How does a nanobody grip a surface where hydrophobic side chains, spread over helices and loops, lie among charged and polar ones? It has to cover the oily patches without stranding a charge away from water. Our target, a PTS EIIA type-2 domain-containing protein from Bacillota, poses that problem. Every structure and binding outcome here is computed rather than measured.

The target sequence: MEVKNIVDLKTIKTKMRARTKDEALKELTELLLKNEYITDVDGFMKDIYAREAEGQTGIGNYIAIPHGKSDFVKKIGVAIGIIEEEIPWETLDGKGVKGIILFAVGNDNDGAQNHLKLLSLFARKLGNDEVVANILQSKKAEDVKAAFSN

The starting nanobody: QVQLVESGGGLVQPGGSLRLSCAASGRTISNSIMNWVRQPPGKGLEWVSGINGDGSTTVYADSVEGRFTIIRDNDKKMVYLQMTSLKTEDTAVYYCAKDFIPLNPEPFEYWSEGQGTQVTVSS

In silico complex, binder last:
């Protein structure tokens, strides 16, 4: 499993105009539906918030990694949103969020194994301050994908 | 909400071993990915290892692979990090985290998930 095979240009949106967490998550969830990663927006949103209730997904440095672990997932993937002005989000460093990486993973055994593999791949990239800066400065979907590729 | 408390750190010589513990309280963690991260002196947070809900899959940062083992006991709501062949560069405060990798670049920033546990590797 490689980042380039998971990061889909069709589910990346730069220059998002969302002003709230709910608006941002809804917009990214609709991209996942449109591109056949999930089967139901409302159900997937409910599963995202079930995870949000278990603890913070804002990991600091203006990044959030919300999770849709859900029976509504057809295909494992991510939706990525970049917002020019930070929005409120429950985060470890008390700052807002400008970059959102929304994971879509299934509830079955394959989904659970793939979830950890995805998290580890993104962890290796997001631990690099230059990579984070490049992602947050991205103006097009291609810039975001390139930042994860090297 | 889950509260996480780290323990088991200490001062060890290079080549030594330690076992860190992470105790969860509140909701069960049996379906959650759990991670260890660390903050070396004067540096940002660095991901160390992750383990999936039933423990069947583990992943490690390159710098610790082969030396560290992540283990979970869901009945006791515990996650462990067995560390061996410790090096001076392993000196850090270690934290456990549920489902995410913390990215806090400031060494003195308040840490809301817990206080961590200090590991110091020095001769």
């Amino acid at each position: 499993m490689e980042v380039k095979n998971i990061v889909d240009l069709k589910t990346i949106k730069t220059k998002m105009r969302a002003r709230t967490k709910d608006e941002a998550l809804k917009e990214l969830t609709e991209l996942l539906l449109k591109n056949e990663y999930i089967t139901d927006v409302d159900g997937f949103m409910k599963d995202i918030y079930a995870r949000e209730a278990e603890g913070q997904t804002g990991i600091g440095n203006y990044i959030a990694i919300p999770h849709g672990k859900s029976d509504f997932v057809k295909k494992i993937g991510v939706a990525i949103g970049i917002i020019e002005e930070e929005i409120p989000w429950e985060t470890l460093d008390g700052k807002g969020v400008k970059g959102i990486i929304l994971f879509a993973v299934g509830n079955d055994n394959d989904g659970a194994q793939n979830h950890l593999k995805l998290l580890s791949l993104f962890a290796r990239k997001l631990g690099n301050d230059e990579v984070v800066a490049n992602i947050l400065q991205s103006k097009k979907a291609e810039d975001v994908k390139a930042a994860f590729s090297n | 909400q889950v509260q996480l408390v780290e323990s088991g750190g200490g001062l060890v010589q290079p080549g030594g071993s330690l076992r860190l513990s992470c105790a969860a309280s509140g909701r069960t963690i049996s379906n959650s990915i759990m991670n260890w991260v660390r903050q070396p002196p004067g540096k940002g947070l660095e991901w160390v290892s992750g383990i999936n809900g039933d423990g069947s899959t583990t992943v490690y940062a390159d710098s610790v692979e082969g030396r560290f083992t992540i283990i979970r006991d869901n009945d006791k709501k515990m996650v462990y990090l067995q560390m061996t062949s410790l090096k001076t560069e392993d000196t850090a405060v270690y934290y456990c985290a549920k489902d995410f990798i913390p990215l806090n670049p400031e060494p003195f920033e308040y840490w809301s998930e817990g206080q961590g546990t200090q590991v110091t590797v020095s001769s």

Numbering runs sequentially along each chain, not by an antibody scheme. All mutations are in the binder.

Would N31->S, I33->N and L103->F be expected to raise or lower binding relative to the start? Lower it, the prediction says. Binder N31 only grazes the target, but I33 rests on the target's helical H115, L116 and L119, and L103 on its I59, I63 and L126. Polarity at one patch or bulk at the other may hurt, though the variant has no reliable pose to inspect. The start remains the running best.

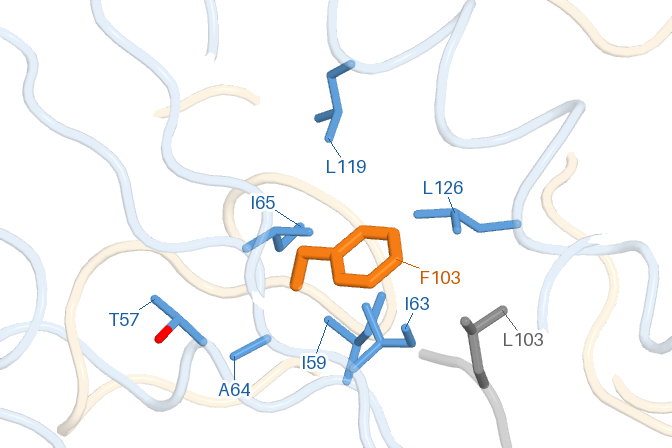
L103->F is overlaid on the earlier pose near target I59, I63 and L126, with the old side chain gray, the new one orange and target residues blue. Only one of the repeated predictions is pictured each time, with dashes for its possible hydrogen bonds; the text follows the consensus of the predictions, so the two can differ.

Can a variant with D99->R and I101->F out-bind the running best? No, it is predicted to fall short. Binder D99 forms a salt bridge with target R51, which arginine might repel, while I101 lies against target L119 and A123. With no dependable model of the complex, we cannot assign the blame.

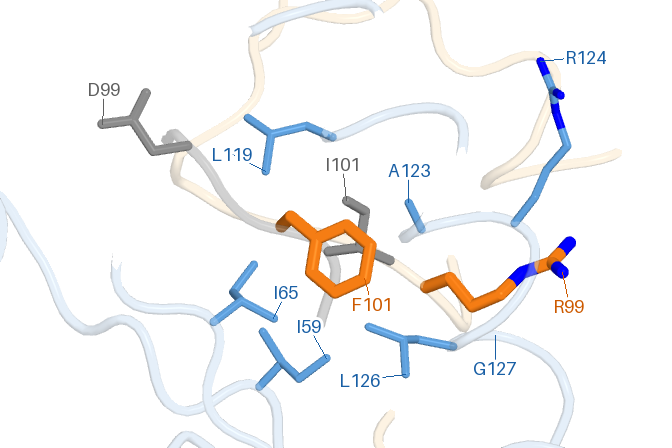
I101->F and D99->R are shown with target I59, L119, A123 and L126.

What's the verdict on F100->L, P107->A and Y110->E? Favorable: much stronger predicted binding. F100 touched target L92, whereas leucine settles against target T57, I59 and I65. Binder A107 and E110 now meet L92, where their predecessors made little or no contact. Binder L103 and N104 also engage target N61, though K98 loses its salt bridge to target E54. A branched side chain may seat this loop better than a ring does, but the three mutations share the credit, and all carry forward.

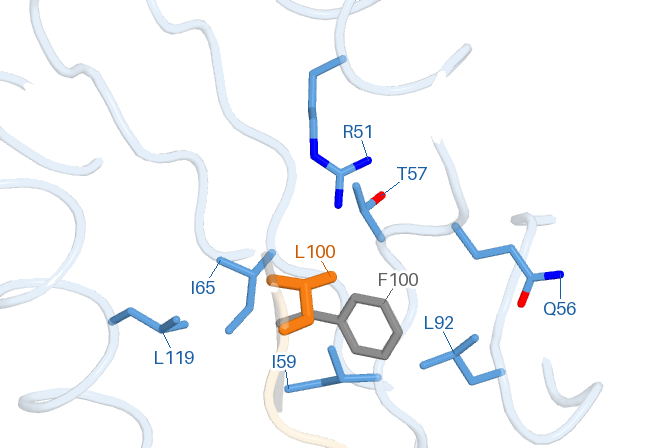
F100->L is shown among target T57, I59, I65 and L92.

Would F108->R with W111->A be expected to raise or lower binding? Raise it greatly, the prediction says. Binder position 108 has no lasting target contact before or after, and 111 touches target L92 either way, so local contacts do not explain the gain. Elsewhere, binder T57 reaches target K117 and binder D62 pairs with target R124, while D99 gives up target R51. The effect may be indirect. Both mutations join the running best.

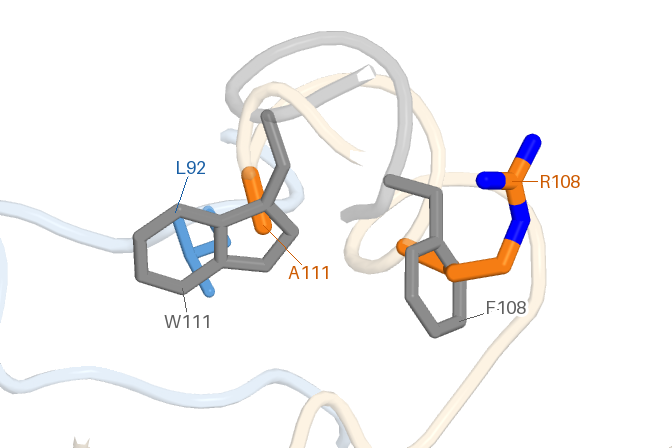
W111->A and F108->R are shown with target L92.

Can L100->F with E110->Y beat this new running best? No, it falls far short in the prediction. This trial restores two starting residues. Phenylalanine keeps target I59 but trades T57 and H67 for I65 and L92, while tyrosine adds target D93. Binder W47 loses target A123, and D62 loses its salt bridge. So L100, E110 or both appear to matter.

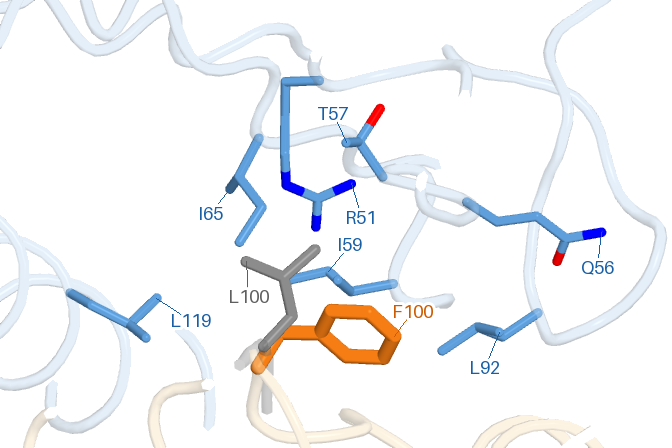
L100->F is shown beside target T57, I59, I65 and L92.

What should we make of I33->Q, P102->F and N104->R? Unfavorable: far weaker predicted binding, with no trustworthy pose. Binder N104 hydrogen-bonds to target N61 and D93, a geometry that the longer arginine may not reproduce. Glutamine also makes position 33 polar, and P102, though it hardly meets the target, may help shape the loop.

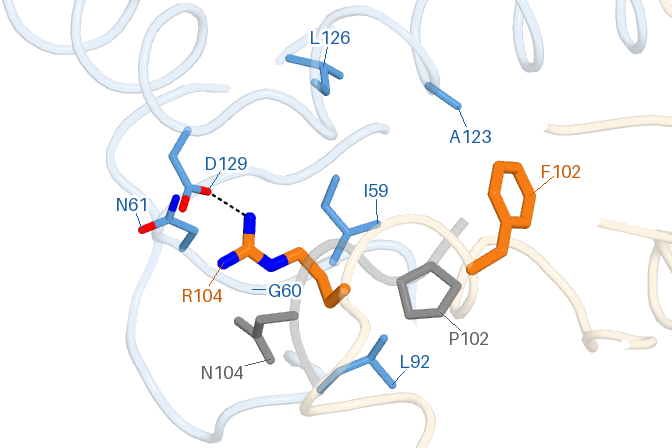
N104->R and P102->F are shown with target I59, N61 and L92.

Would I33->P, L100->V and P102->N move predicted binding up or down? Most likely far down, and no convincing pose emerges. Valine may be too short to replace leucine against target T57, I59 and H67. Adding one proline and removing another could also disturb the binder's backbone.

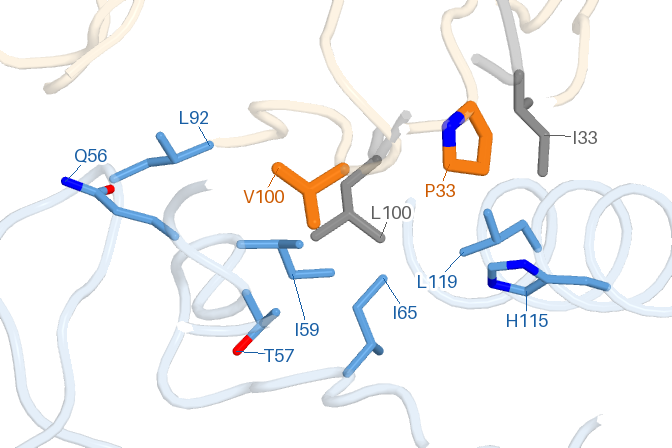
L100->V and I33->P are shown with target T57, I59, H115 and L119.

Can N35->P, L100->G and A107->L outdo the running best? No, predicted binding is far weaker, and the binder cannot be placed reliably. Glycine removes the side chain at 100, and leucine might crowd target L92. Binder N35 merely brushes target L119, but proline there could distort the fold.

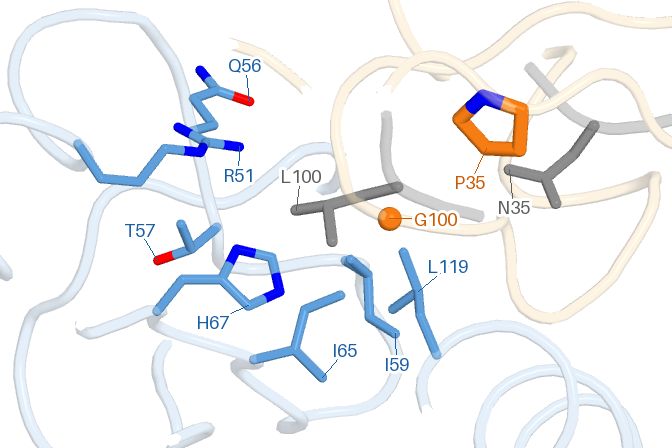
L100->G and N35->P are shown with target T57, I59, H67 and L119.

What's the verdict on I33->L with L103->V? Unfavorable: much weaker computed binding. Leucine at 33 keeps target H115 and L116 but loses L119. Valine at 103 keeps the backbone hydrogen bond to target I59 but no longer reaches I63. Binder L100 gains target L92, evidently without compensating. Both mutations preserve hydrophobicity, which suggests that shape and reach matter too.

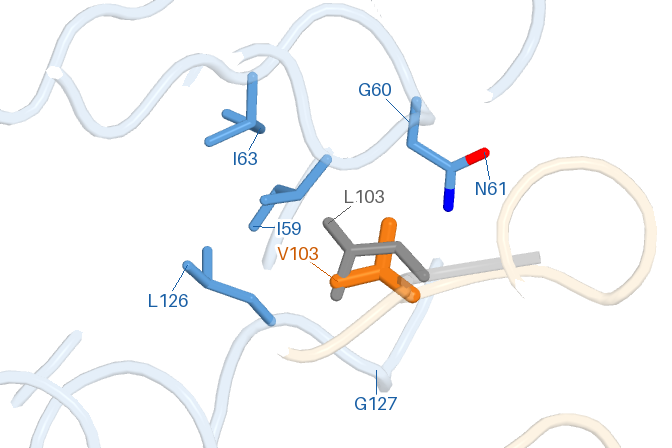
L103->V is shown against target I59, G60, N61, I63 and L126.

Would L103->G with E110->Y be expected to strengthen or weaken binding? Weaken it greatly, by prediction. Binder L103 spans target I59, G60, N61, I63 and L126, and glycine has no side chain to fill that space. Yet the pose is uncertain, and replacing E110 beside target L92 may contribute.

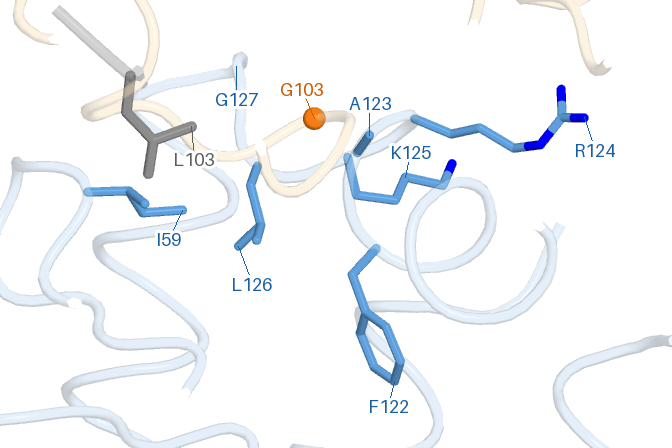
L103->G is overlaid on the earlier pose near target I59, A123 and L126.

Can L100->G with I101->F out-bind the running best? No, it is modelled as far weaker. Phenylalanine keeps target L119 and A123 and adds I59 and L126, but glycine abandons leucine's contacts and only skims target I65. Extra contact at one position apparently need not repay a gap next door.

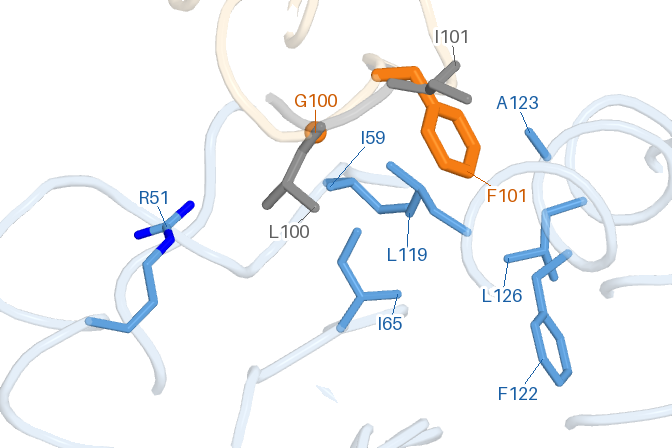
I101->F and L100->G are shown among target I59, I65, L119, A123 and L126.

How do N35->D, L100->W and I101->L fare? Unfavorably, with a large predicted loss. The binder shifts: tryptophan takes over target L119 and A123, formerly I101's partners, while L101 moves toward target R51, T57 and I65. Binder D35 holds no steady contact. New contacts form, but L103 loses its backbone bond to target I59. Perhaps the large ring forces the loop to rearrange.

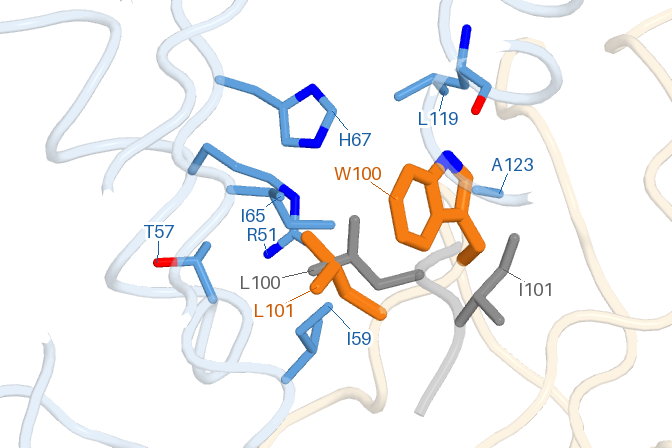
L100->W and I101->L are shown with target R51, T57, I65, L119 and A123.

Are T57->A, V59->I and L100->E expected to raise or lower binding? Lower it sharply, according to the prediction. Glutamate makes a salt bridge to target R51 and a hydrogen bond to H67, but these may not repay the cost of stripping water from a charge. Along the target helix, alanine trades L116 and K117 for Q113, and isoleucine adds K117. Binder N52 and Y60 lose their holds on target L116 and R124, so the damage could lie in either region.

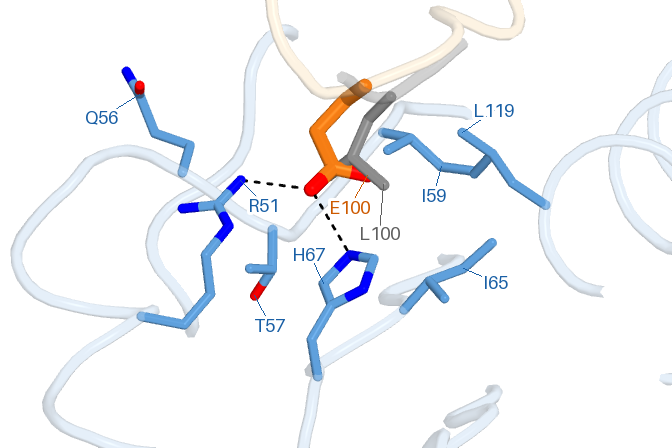
L100->E is shown near target R51, I59 and H67.

Can I101->Q with E106->R overtake the running best? No, it is expected to trail far behind. The pose shifts, glutamine leaves target L119 and A123, and arginine loses E106's contact with target D93. Salt bridges to target R51 and E54 return as the one to R124 breaks. A polar amide plausibly suits that hydrophobic helix face poorly.

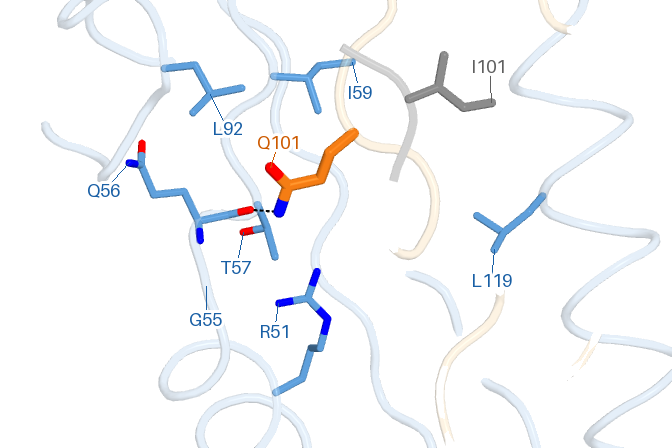
I101->Q is shown with target R51, Q56, T57, I59 and L119.

What's the verdict on L100->G with A107->G? Unfavorable: far weaker modelled binding. Position 100 loses its packing, and 107 lets go of target L92. As the binder moves, even its unchanged I101 leaves target L119 and A123. Two glycines may leave the loop too loose and underfilled.

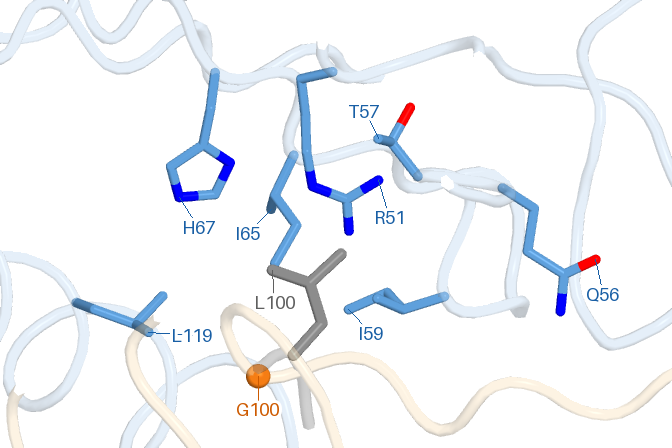
L100->G is shown beside target T57, I59, H67 and L119.

Would T57->S with N104->M be predicted to raise or lower binding? The prediction is a large drop. Serine lacks a methyl group that may help binder T57 lean on target L116 and K117. Methionine cannot reproduce asparagine's side-chain hydrogen bonding near target N61 and D93. Without a credible pose, both explanations remain inferences.

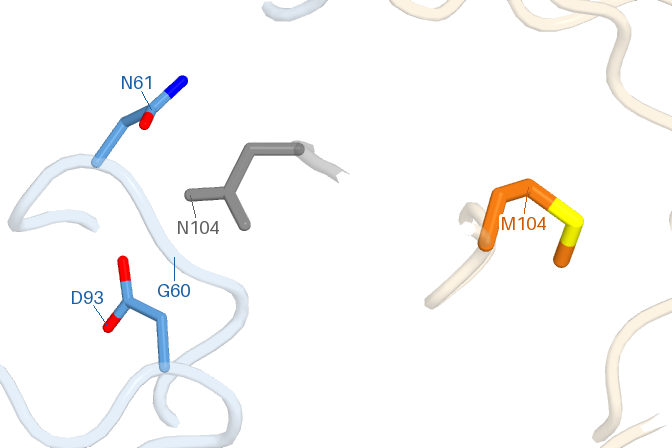
N104->M is overlaid on the earlier pose beside target G60, N61 and D93.

Can I33->Y with T57->L out-bind the running best? No, it is predicted to fall far short. Both binder positions touch target L116, and enlarging them together may crowd that helix, although there is no reliable structure to confirm this.

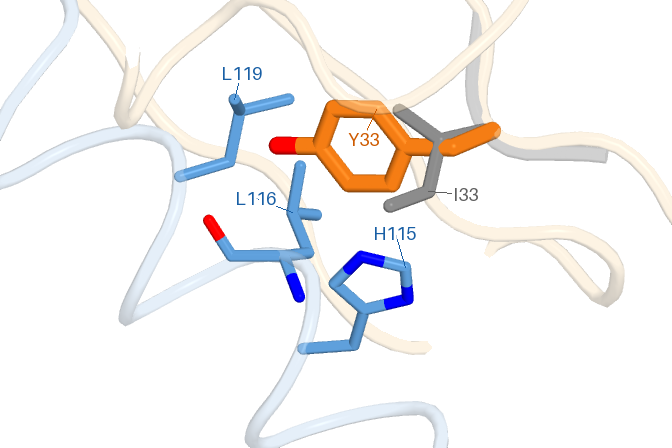
I33->Y is overlaid on the earlier pose by target H115, L116 and L119.

The best design overall is therefore the one from the fourth trial, carrying F100->L, P107->A, F108->R, Y110->E and W111->A. It is predicted to bind far better than the start, and its interface is modelled with confidence.

Its sequence: QVQLVESGGGLVQPGGSLRLSCAASGRTISNSIMNWVRQPPGKGLEWVSGINGDGSTTVYADSVEGRFTIIRDNDKKMVYLQMTSLKTEDTAVYYCAKDLIPLNPEAREEASEGQGTQVTVSS

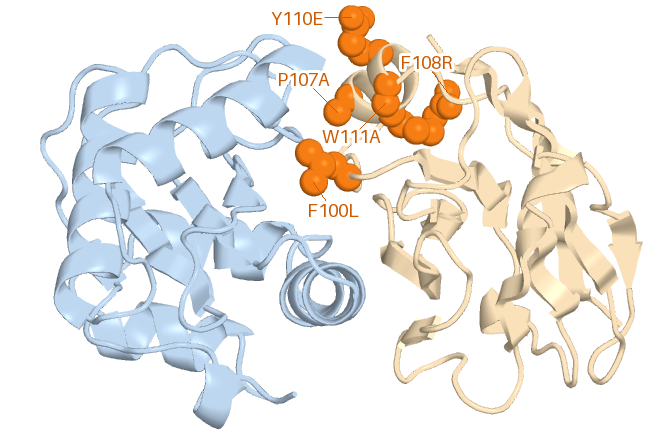
The final complex is shown with the target pale blue, the binder pale orange and side chains that differ from the start as orange spheres.

So what does this target want? The predictions favor closely fitted aliphatic side chains on the binder: I33 against target H115, L116 and L119; L100 against T57, I59 and H67; I101 against L119 and A123; and L103 reaching I63 and L126 while its backbone bonds to I59. Binder W47, N52, T57 and V59 cover the target helix from L116 to R124.

Around that core they favor polar links, from binder N104 to target N61 and D93, and from binder Y60 and D62 to target R124. They also favor binder A107, E110 and A111 beside target L92, along with R108, which makes no steady contact. Since every trial combines mutations, these preferences are inferred rather than isolated. On that evidence, avoid shrinking, enlarging or adding polarity to the aliphatic core, or introducing glycine or proline around it, and do not assume that an extra salt bridge will pay for lost packing.